Binder substitutions against UPF0235 protein E6I44_11725

A surface rich in lysine and arginine poses an awkward chemical problem: its charges are comfortable in water, and a binder must repay the cost of covering them. The site examined here, on UPF0235 protein E6I44_11725 from a Chloroflexota bacterium, mixed such residues with nonpolar side chains and exposed strand backbone. All structures and binding effects described were inferred by computation, not observed in experiments.

Target sequence: MLALRRDGERVTFTIRVTSRAAANSVGGERDGALLVRVSAPPVEGKANRAVIVLLAEALGLPKSAVRVERGTTARTKRVSVPRDAEAALQRLTK

Starting minibinder, 63 residues: SPAEREREARRLVREADRMLDAGTFTLAQLRELVARFGDSEVVIGFRQYAMMTMGIDPEELNQ

A model of the two together, with the target as the first chain:
């Protein structure tokens, strides 16, 4: 089950990122974290950009609505999205 | 009004995002957007994405 924190107009959750993956994908959950795979290298800006783009596409959100709140240099990151995207976010955990 | 200000910030970010995708958005334009609307929710999110896309770090926004 994905661990969510509801903070006013946003929900915050944890992702676990695998960089240099064969393809970009998001889905599944492990230890309360959403699993995210990106083909981008584990260079801070590139992986984070790919994460933002992938989550925005998967959730039907503009890129500006997805924020990496903490862990910008780590495989485990805190991310926030608008609260009304919570249902779409839960569907990604399958 | 605050609502009008947030609506203007959203409009500017939509235009900025199009320019960023086209490769025509500049650091000077980002600095101006942040200076005028840096506390707006939509600009806070856009700033992070734009910096990652343009390959700039926070110190460059202070120059």

At the start, Asp17 and Asp21 in the binder's first helix formed salt bridges with target Lys63. Its third helix supplied the rest: Glu41 and Ile44 met target Arg67, Gln48 hydrogen-bonded to the backbone of target Val68, and Tyr49, Met52 and Thr53 lay against the target helix carrying Arg49 and Ile52. Every substitution below was made in the binder, on the running best.

Round 1 combined p.Glu6Lys + p.Phe46Leu. Glu6, in the first helix, had no steady target contact, and Phe46, in the third, only grazed target Ser64. Predicted binding was improved, and both were carried forward. Lys6 formed a salt bridge with target Glu9, Leu46 packed against Ser64, and binder Asp17 traded its Lys63 salt bridge for a hydrogen bond to Ser64, while binder Tyr49 lost some packing. Either the new charge pair or the fit of the smaller leucine could have been responsible.

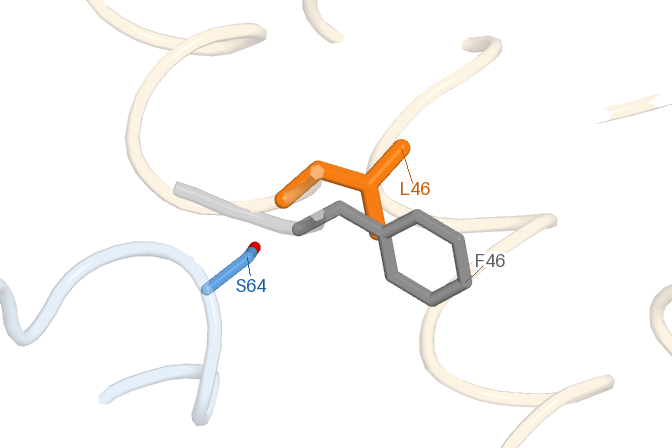
The p.Phe46Leu substitution beside target Ser64, with the old side chain gray, the new one orange and target residues blue, as in all close-ups. These views use one predicted model apiece and draw its polar contacts as dashes; the discussion ignores those that don't recur across predictions.

Round 2 tried p.Met52Asn, replacing a side chain that rested on target Asn48, Arg49 and Ile52. Predicted affinity was far lower, and no reliable pose emerged. In this arrangement, a short amide probably could not replace methionine's nonpolar reach.

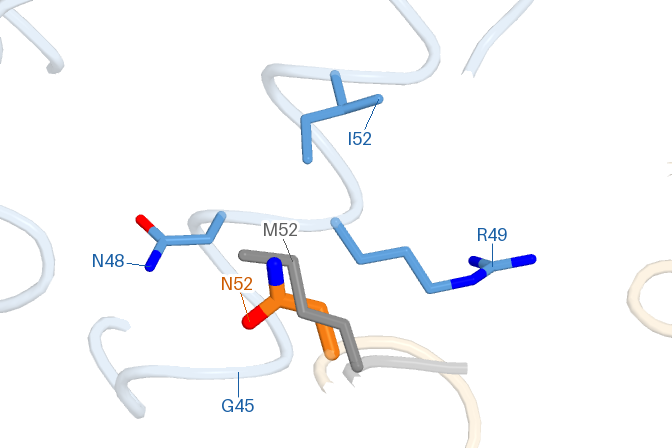
Close-up of p.Met52Asn with target Gly45, Asn48, Arg49 and Ile52.

In round 3, p.Gln48Asn + p.Met52Asn altered both that methionine and the glutamine bonded to the backbone of target Val68. The pair ranked lower than the running best. The complex could not be placed confidently, perhaps because two neighbouring anchors had been shortened together.

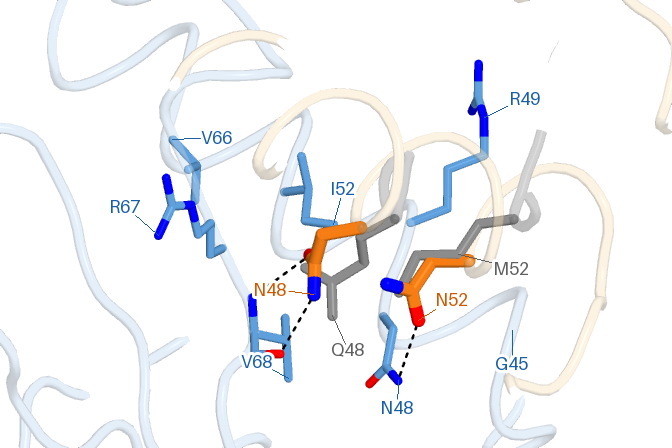
Close-up of p.Gln48Asn + p.Met52Asn with target Arg49, Ile52, Arg67 and Val68.

Round 4 tested p.Gln48Asn alone, at the residue that packed on and hydrogen-bonded to target Val68. It was expected to reduce affinity sharply and gave no dependable pose. Asparagine is one methylene shorter, so its amide may have fallen short of the strand from this helix position.

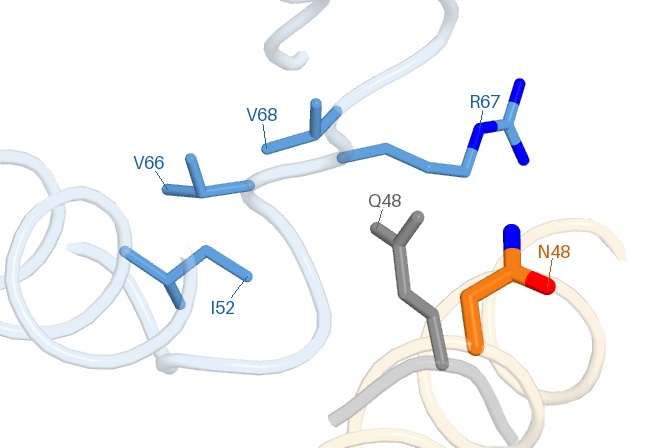
Close-up of p.Gln48Asn with target Ile52, Val66, Arg67 and Val68.

Round 5 made p.Val34Ala + p.Gln48Asn + p.Met52Asn. Val34, in the second helix, had no steady target contact, while Gln48 held target Val68 and Met52 lay on the target helix. The design ranked higher and became the running best, with all three substitutions kept. The binder shifted, and both asparagines now hydrogen-bonded to the Val68 backbone. Binder Asn48 also reached target Arg67 and Glu69, and the backbone of Asn52 bonded to target Asn48. Binder Val13 met target Pro62, Asp17 returned to target Lys63, and Lys6 lost its salt bridge.

Only p.Val34Ala separated this design from that of round 3, so it mattered in this combination, although Ala34 made no steady target contact. The smaller side chain may have let the helices settle differently, bringing the short amides within reach of the strand.

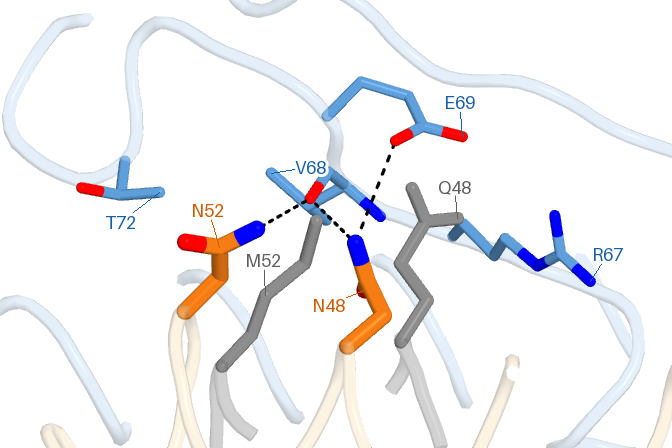
Close-up of p.Gln48Asn + p.Met52Asn with target Arg67, Val68, Glu69 and Thr72, the old binder laid onto the new pose.

Round 6 introduced p.Thr53His where the third helix packed against target Gly45, Asn48 and Arg49. Predicted binding was greatly reduced, with no trustworthy pose. An imidazole ring was plausibly too bulky for a spot so close to the target helix.

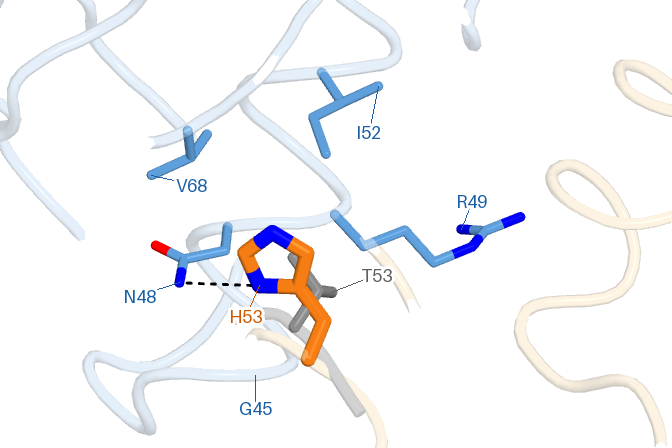
Close-up of p.Thr53His with target Gly45, Asn48, Arg49 and Ile52.

Round 7 paired p.Leu20Phe + p.Asn48Glu. Leu20, in the first helix, packed on target Lys63 and Ser64, and binder Asn48 hydrogen-bonded to target Glu69 and the Val68 backbone. This variant ranked far lower. Phe20 kept the leucine's contacts and added target Ile52, whereas Glu48 retained only packing on Arg67. A carboxylate cannot donate hydrogen bonds and would repel Glu69, making it the likelier cause, though neither change was isolated.

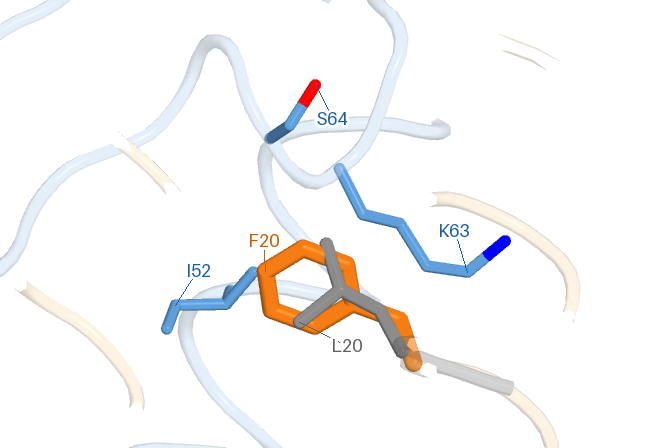
Close-up of p.Leu20Phe with target Ile52, Lys63 and Ser64.

Round 8 used p.Asn52Asp on the other amide bonded to the target Val68 backbone. Predicted affinity fell steeply, and the pose was uncertain. Aspartate has nearly the same shape, so the loss pointed to chemistry: probably a missing hydrogen-bond donor, or the cost of burying a charge.

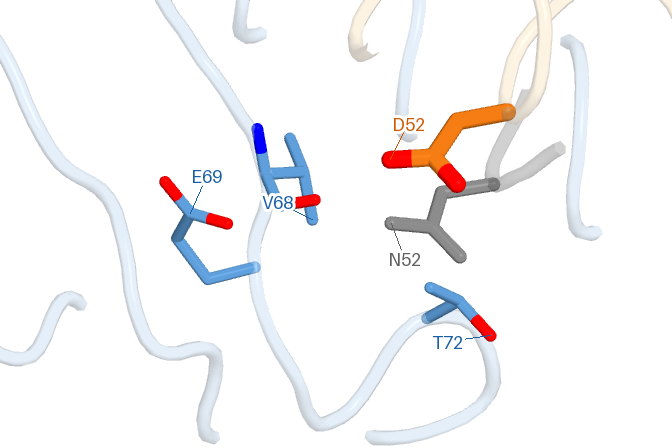
Close-up of p.Asn52Asp with target Val68, Glu69 and Thr72, the variant laid onto the earlier design's pose.

In round 9, p.Tyr49Glu replaced the ring that lay on target Ile52. The change was expected to reduce affinity greatly, and no convincing complex was found. Despite the basic residues nearby, this position seemed to need nonpolar surface to cover the isoleucine.

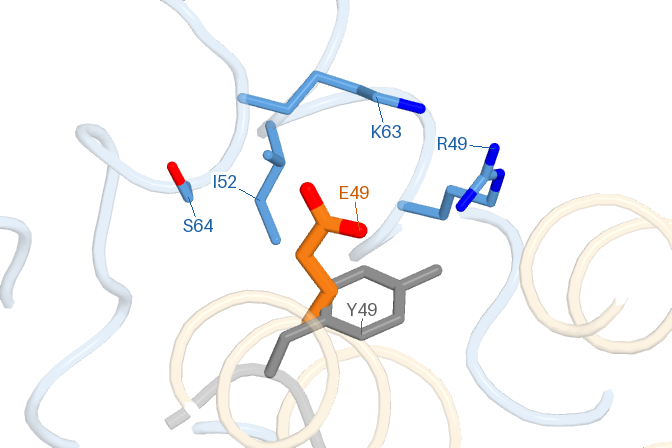
Close-up of p.Tyr49Glu with target Arg49, Ile52, Lys63 and Ser64.

Round 10 brought together p.Asp17Ser + p.Glu41Asp + p.Tyr49Trp. Asp17 paired with target Lys63, Glu41 with target Arg10 and Arg67, and Tyr49 covered target Ile52. The result ranked much lower and lacked a reliable pose. A removed charge, a shortened acid and an enlarged ring could each have contributed.

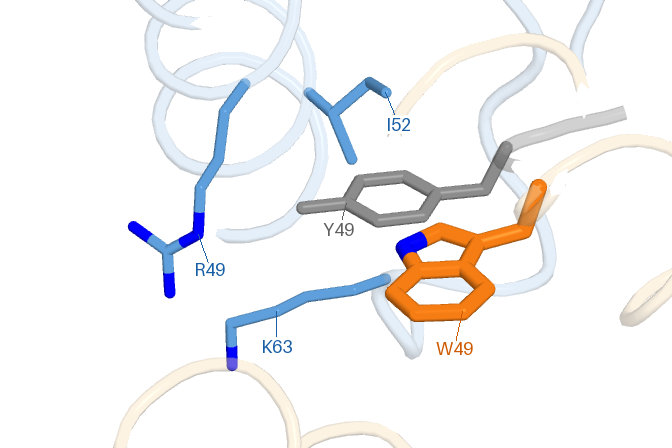
Close-up of p.Tyr49Trp with target Arg49, Ile52 and Lys63, the variant laid onto the earlier design's pose.

Round 11 applied p.Asp21Phe to a residue that formed a salt bridge with target Lys63 and, through its backbone, a hydrogen bond to target Arg49. Predicted binding was strongly reduced, and the binder's placement became doubtful. Phenylalanine likely put bulk where the lysine needed a countercharge.

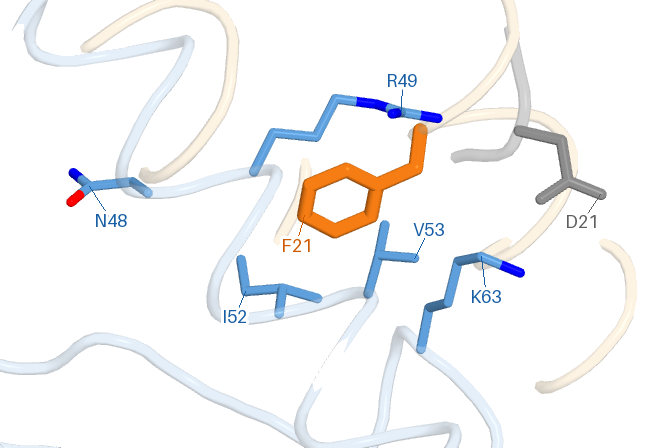
Close-up of p.Asp21Phe with target Arg49, Ile52, Val53 and Lys63, the variant laid onto the earlier design's pose.

Round 12 exchanged the amide facing the target Val68 backbone for a hydrocarbon of similar size, with p.Asn52Leu. Predicted affinity was much lower, without a credible pose. Taken with the aspartate result, this suggested that the shifted arrangement depended on a neutral hydrogen-bonding group here.

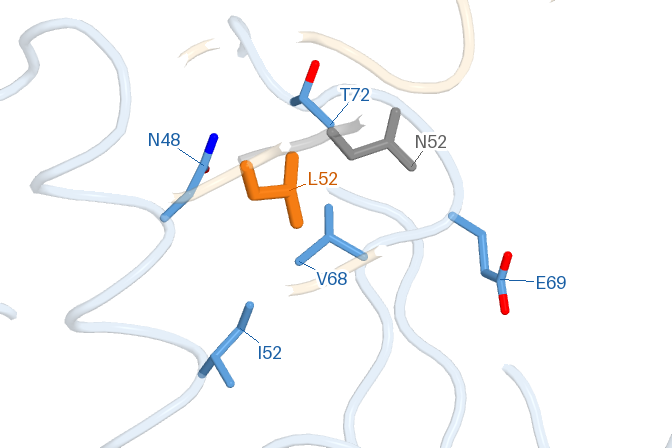
Close-up of p.Asn52Leu with target Asn48, Ile52, Val68 and Thr72.

Round 13 made p.Ser40Ile in the loop before the third helix, where serine had no steady target contact. The substitution was expected to enhance affinity and joined the running best. Ile40 made no lasting contact either, so the interface did not explain the gain. An effect on the loop's conformation was one possibility.

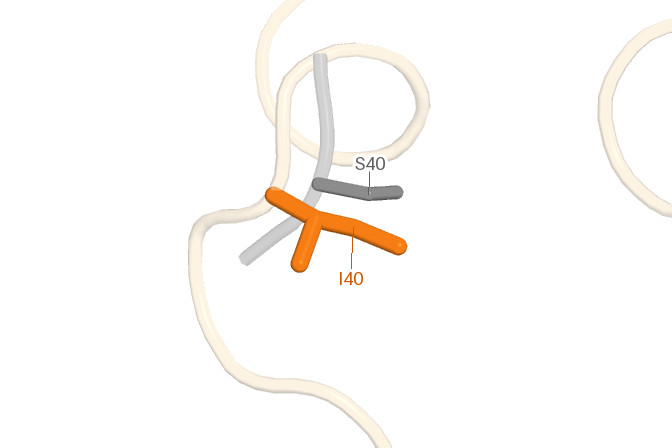
Close-up of p.Ser40Ile, with no target residue near enough to be drawn.

Round 14 combined p.Val13Ala + p.Leu20Ile in the first helix, whose Val13 rested on target Pro62 and Leu20 on target Lys63. The design ranked far lower. The pose moved, neither new residue held a steady contact, and binder Asn52 lost a hydrogen bond that it made to target Thr72 in the running best. Smaller or differently branched side chains may have seated this helix less securely.

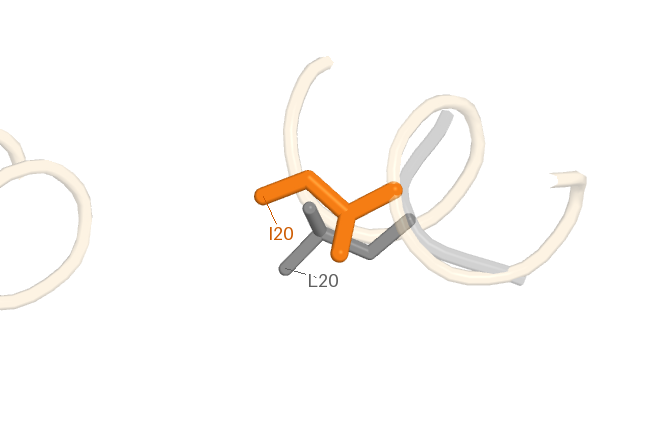
Close-up of p.Leu20Ile, the old binder laid onto the new pose, with no target residue near enough to be drawn.

Round 15 tested p.Arg10Lys + p.Val13Ala + p.Leu20Ile, changing the same partners of target Pro62 and Lys63 along with binder Arg10, a first-helix residue without steady target contact. Predicted binding was reduced. Ala13 and Ile20 kept their packing this time, but the bond to target Thr72 was again lost. Lys10 softened the loss relative to round 14 without engaging the target, which the contacts left unexplained.

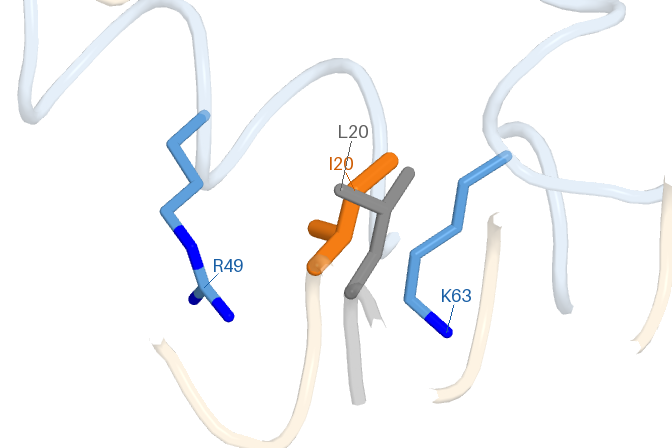
Close-up of p.Leu20Ile with target Arg49 and Lys63.

Round 16 reworked the third helix with p.Glu41Tyr + p.Gly45Tyr + p.Asn48Ser. Glu41 bridged target Arg10 and Arg67, Gly45 only brushed target Ser64 and Arg67, and binder Asn48 bonded to the target Val68 backbone. Predicted affinity was far lower, and no firm pose resulted. Lost polar anchors and crowding at the former glycine were both plausible causes.

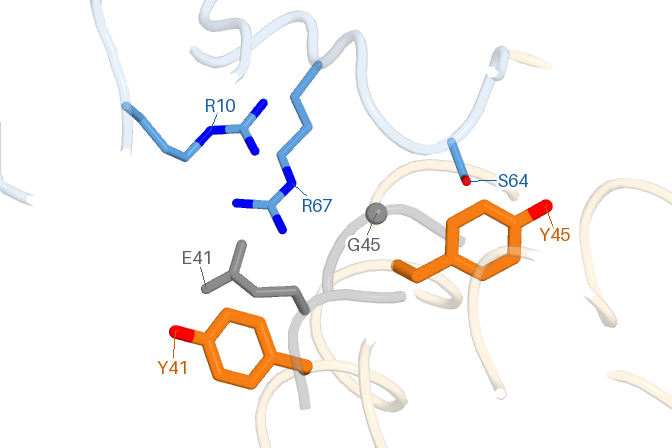
Close-up of p.Glu41Tyr + p.Gly45Tyr with target Arg10, Ser64 and Arg67.

In round 17, p.Leu20Phe + p.Ile44Met + p.Asn52Met replaced residues touching target Lys63, Arg67, and Val68 and Thr72, respectively. The trio ranked much lower, with an unresolved pose. Methionine had served at position 52 originally but could not supply the amide's hydrogen bonds, though the other two changes might equally have contributed.

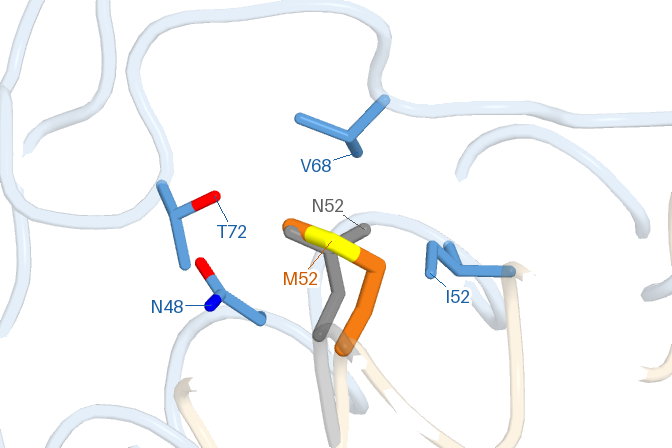
Close-up of p.Asn52Met with target Asn48, Ile52, Val68 and Thr72.

Round 18 tried p.Arg10Lys + p.Val13Ala, at the binder arginine lacking steady contact and the valine on target Pro62. The pair was expected to reduce affinity severely and yielded no confident placement. All three designs containing Ala13 ranked lower, hinting that valine's bulk mattered, but alanine was never tested alone.

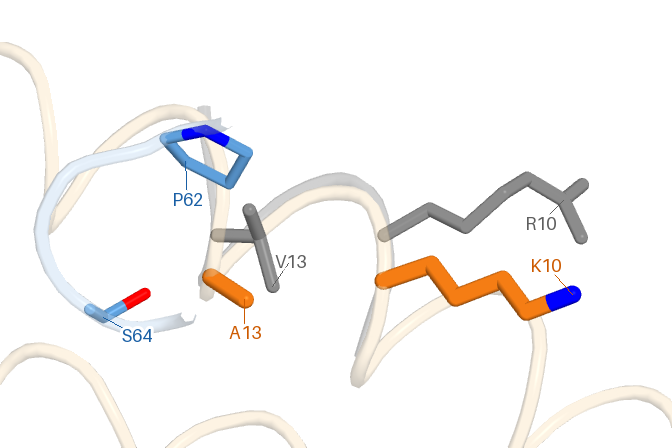
Close-up of p.Arg10Lys + p.Val13Ala with target Pro62 and Ser64, the variant laid onto the earlier design's pose.

Round 19 made p.Asp17Ser + p.Glu41Gln, neutralizing the acid paired with target Lys63 and the one paired with target Arg10 and Arg67. Predicted binding was greatly reduced, and the pose could not be trusted. Salt bridges at separate parts of the site probably helped orient the binder, although their individual shares remained unknown.

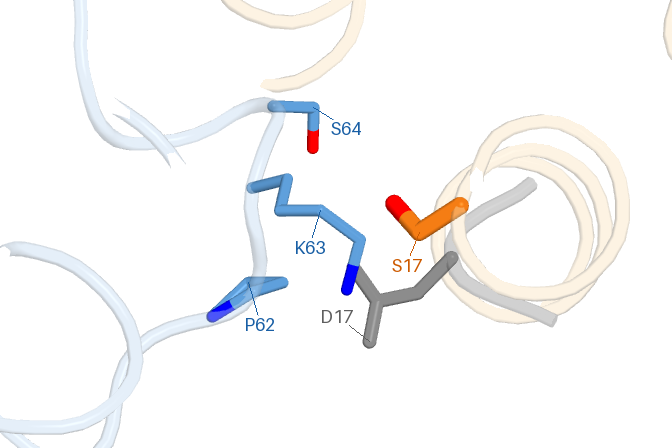
Close-up of p.Asp17Ser with target Pro62, Lys63 and Ser64, the variant laid onto the earlier design's pose.

The best design overall came from round 13 and carried p.Glu6Lys + p.Val34Ala + p.Ser40Ile + p.Phe46Leu + p.Gln48Asn + p.Met52Asn. It ranked far higher than the start, with a confidently predicted interface.

Final sequence: SPAERKREARRLVREADRMLDAGTFTLAQLRELAARFGDIEVVIGLRNYAMNTMGIDPEELNQ

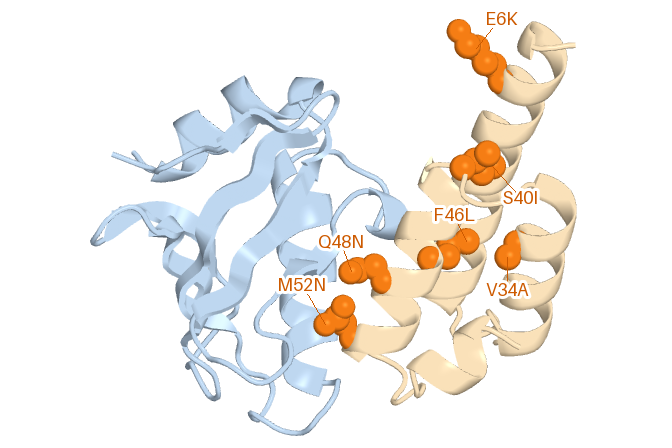
The whole final complex, with the target pale blue, the binder pale orange and side chains that differ from the start as orange spheres.

Against this target, the predictions favored acids at binder positions 17 and 21 for target Lys63, and glutamate at 41 for target Arg10 and Arg67. They favored short neutral amides at 48 and 52 facing the target Val68 backbone, but only together and with alanine at 34. Around these, the preferred binder residues packed closely: Val13 on target Pro62, Leu20 on Lys63, Ile44 on Arg67, Leu46 on Ser64, Tyr49 on Ile52 and a compact Thr53 on Arg49. Isoleucine was also preferred at 40, away from the interface.

The clearest things to avoid, according to the predictions, were an acid at 49 or 52, leucine at 52, and rings at 21 or 53. Combinations that trimmed Val13, neutralized the acids or put glutamate at 48 were also disfavored, though less cleanly attributed. The site's positive charge did not make acids welcome everywhere: the modelled target preferred them opposite its lysine and arginines, with amides along its strand and nonpolar cover over Ile52.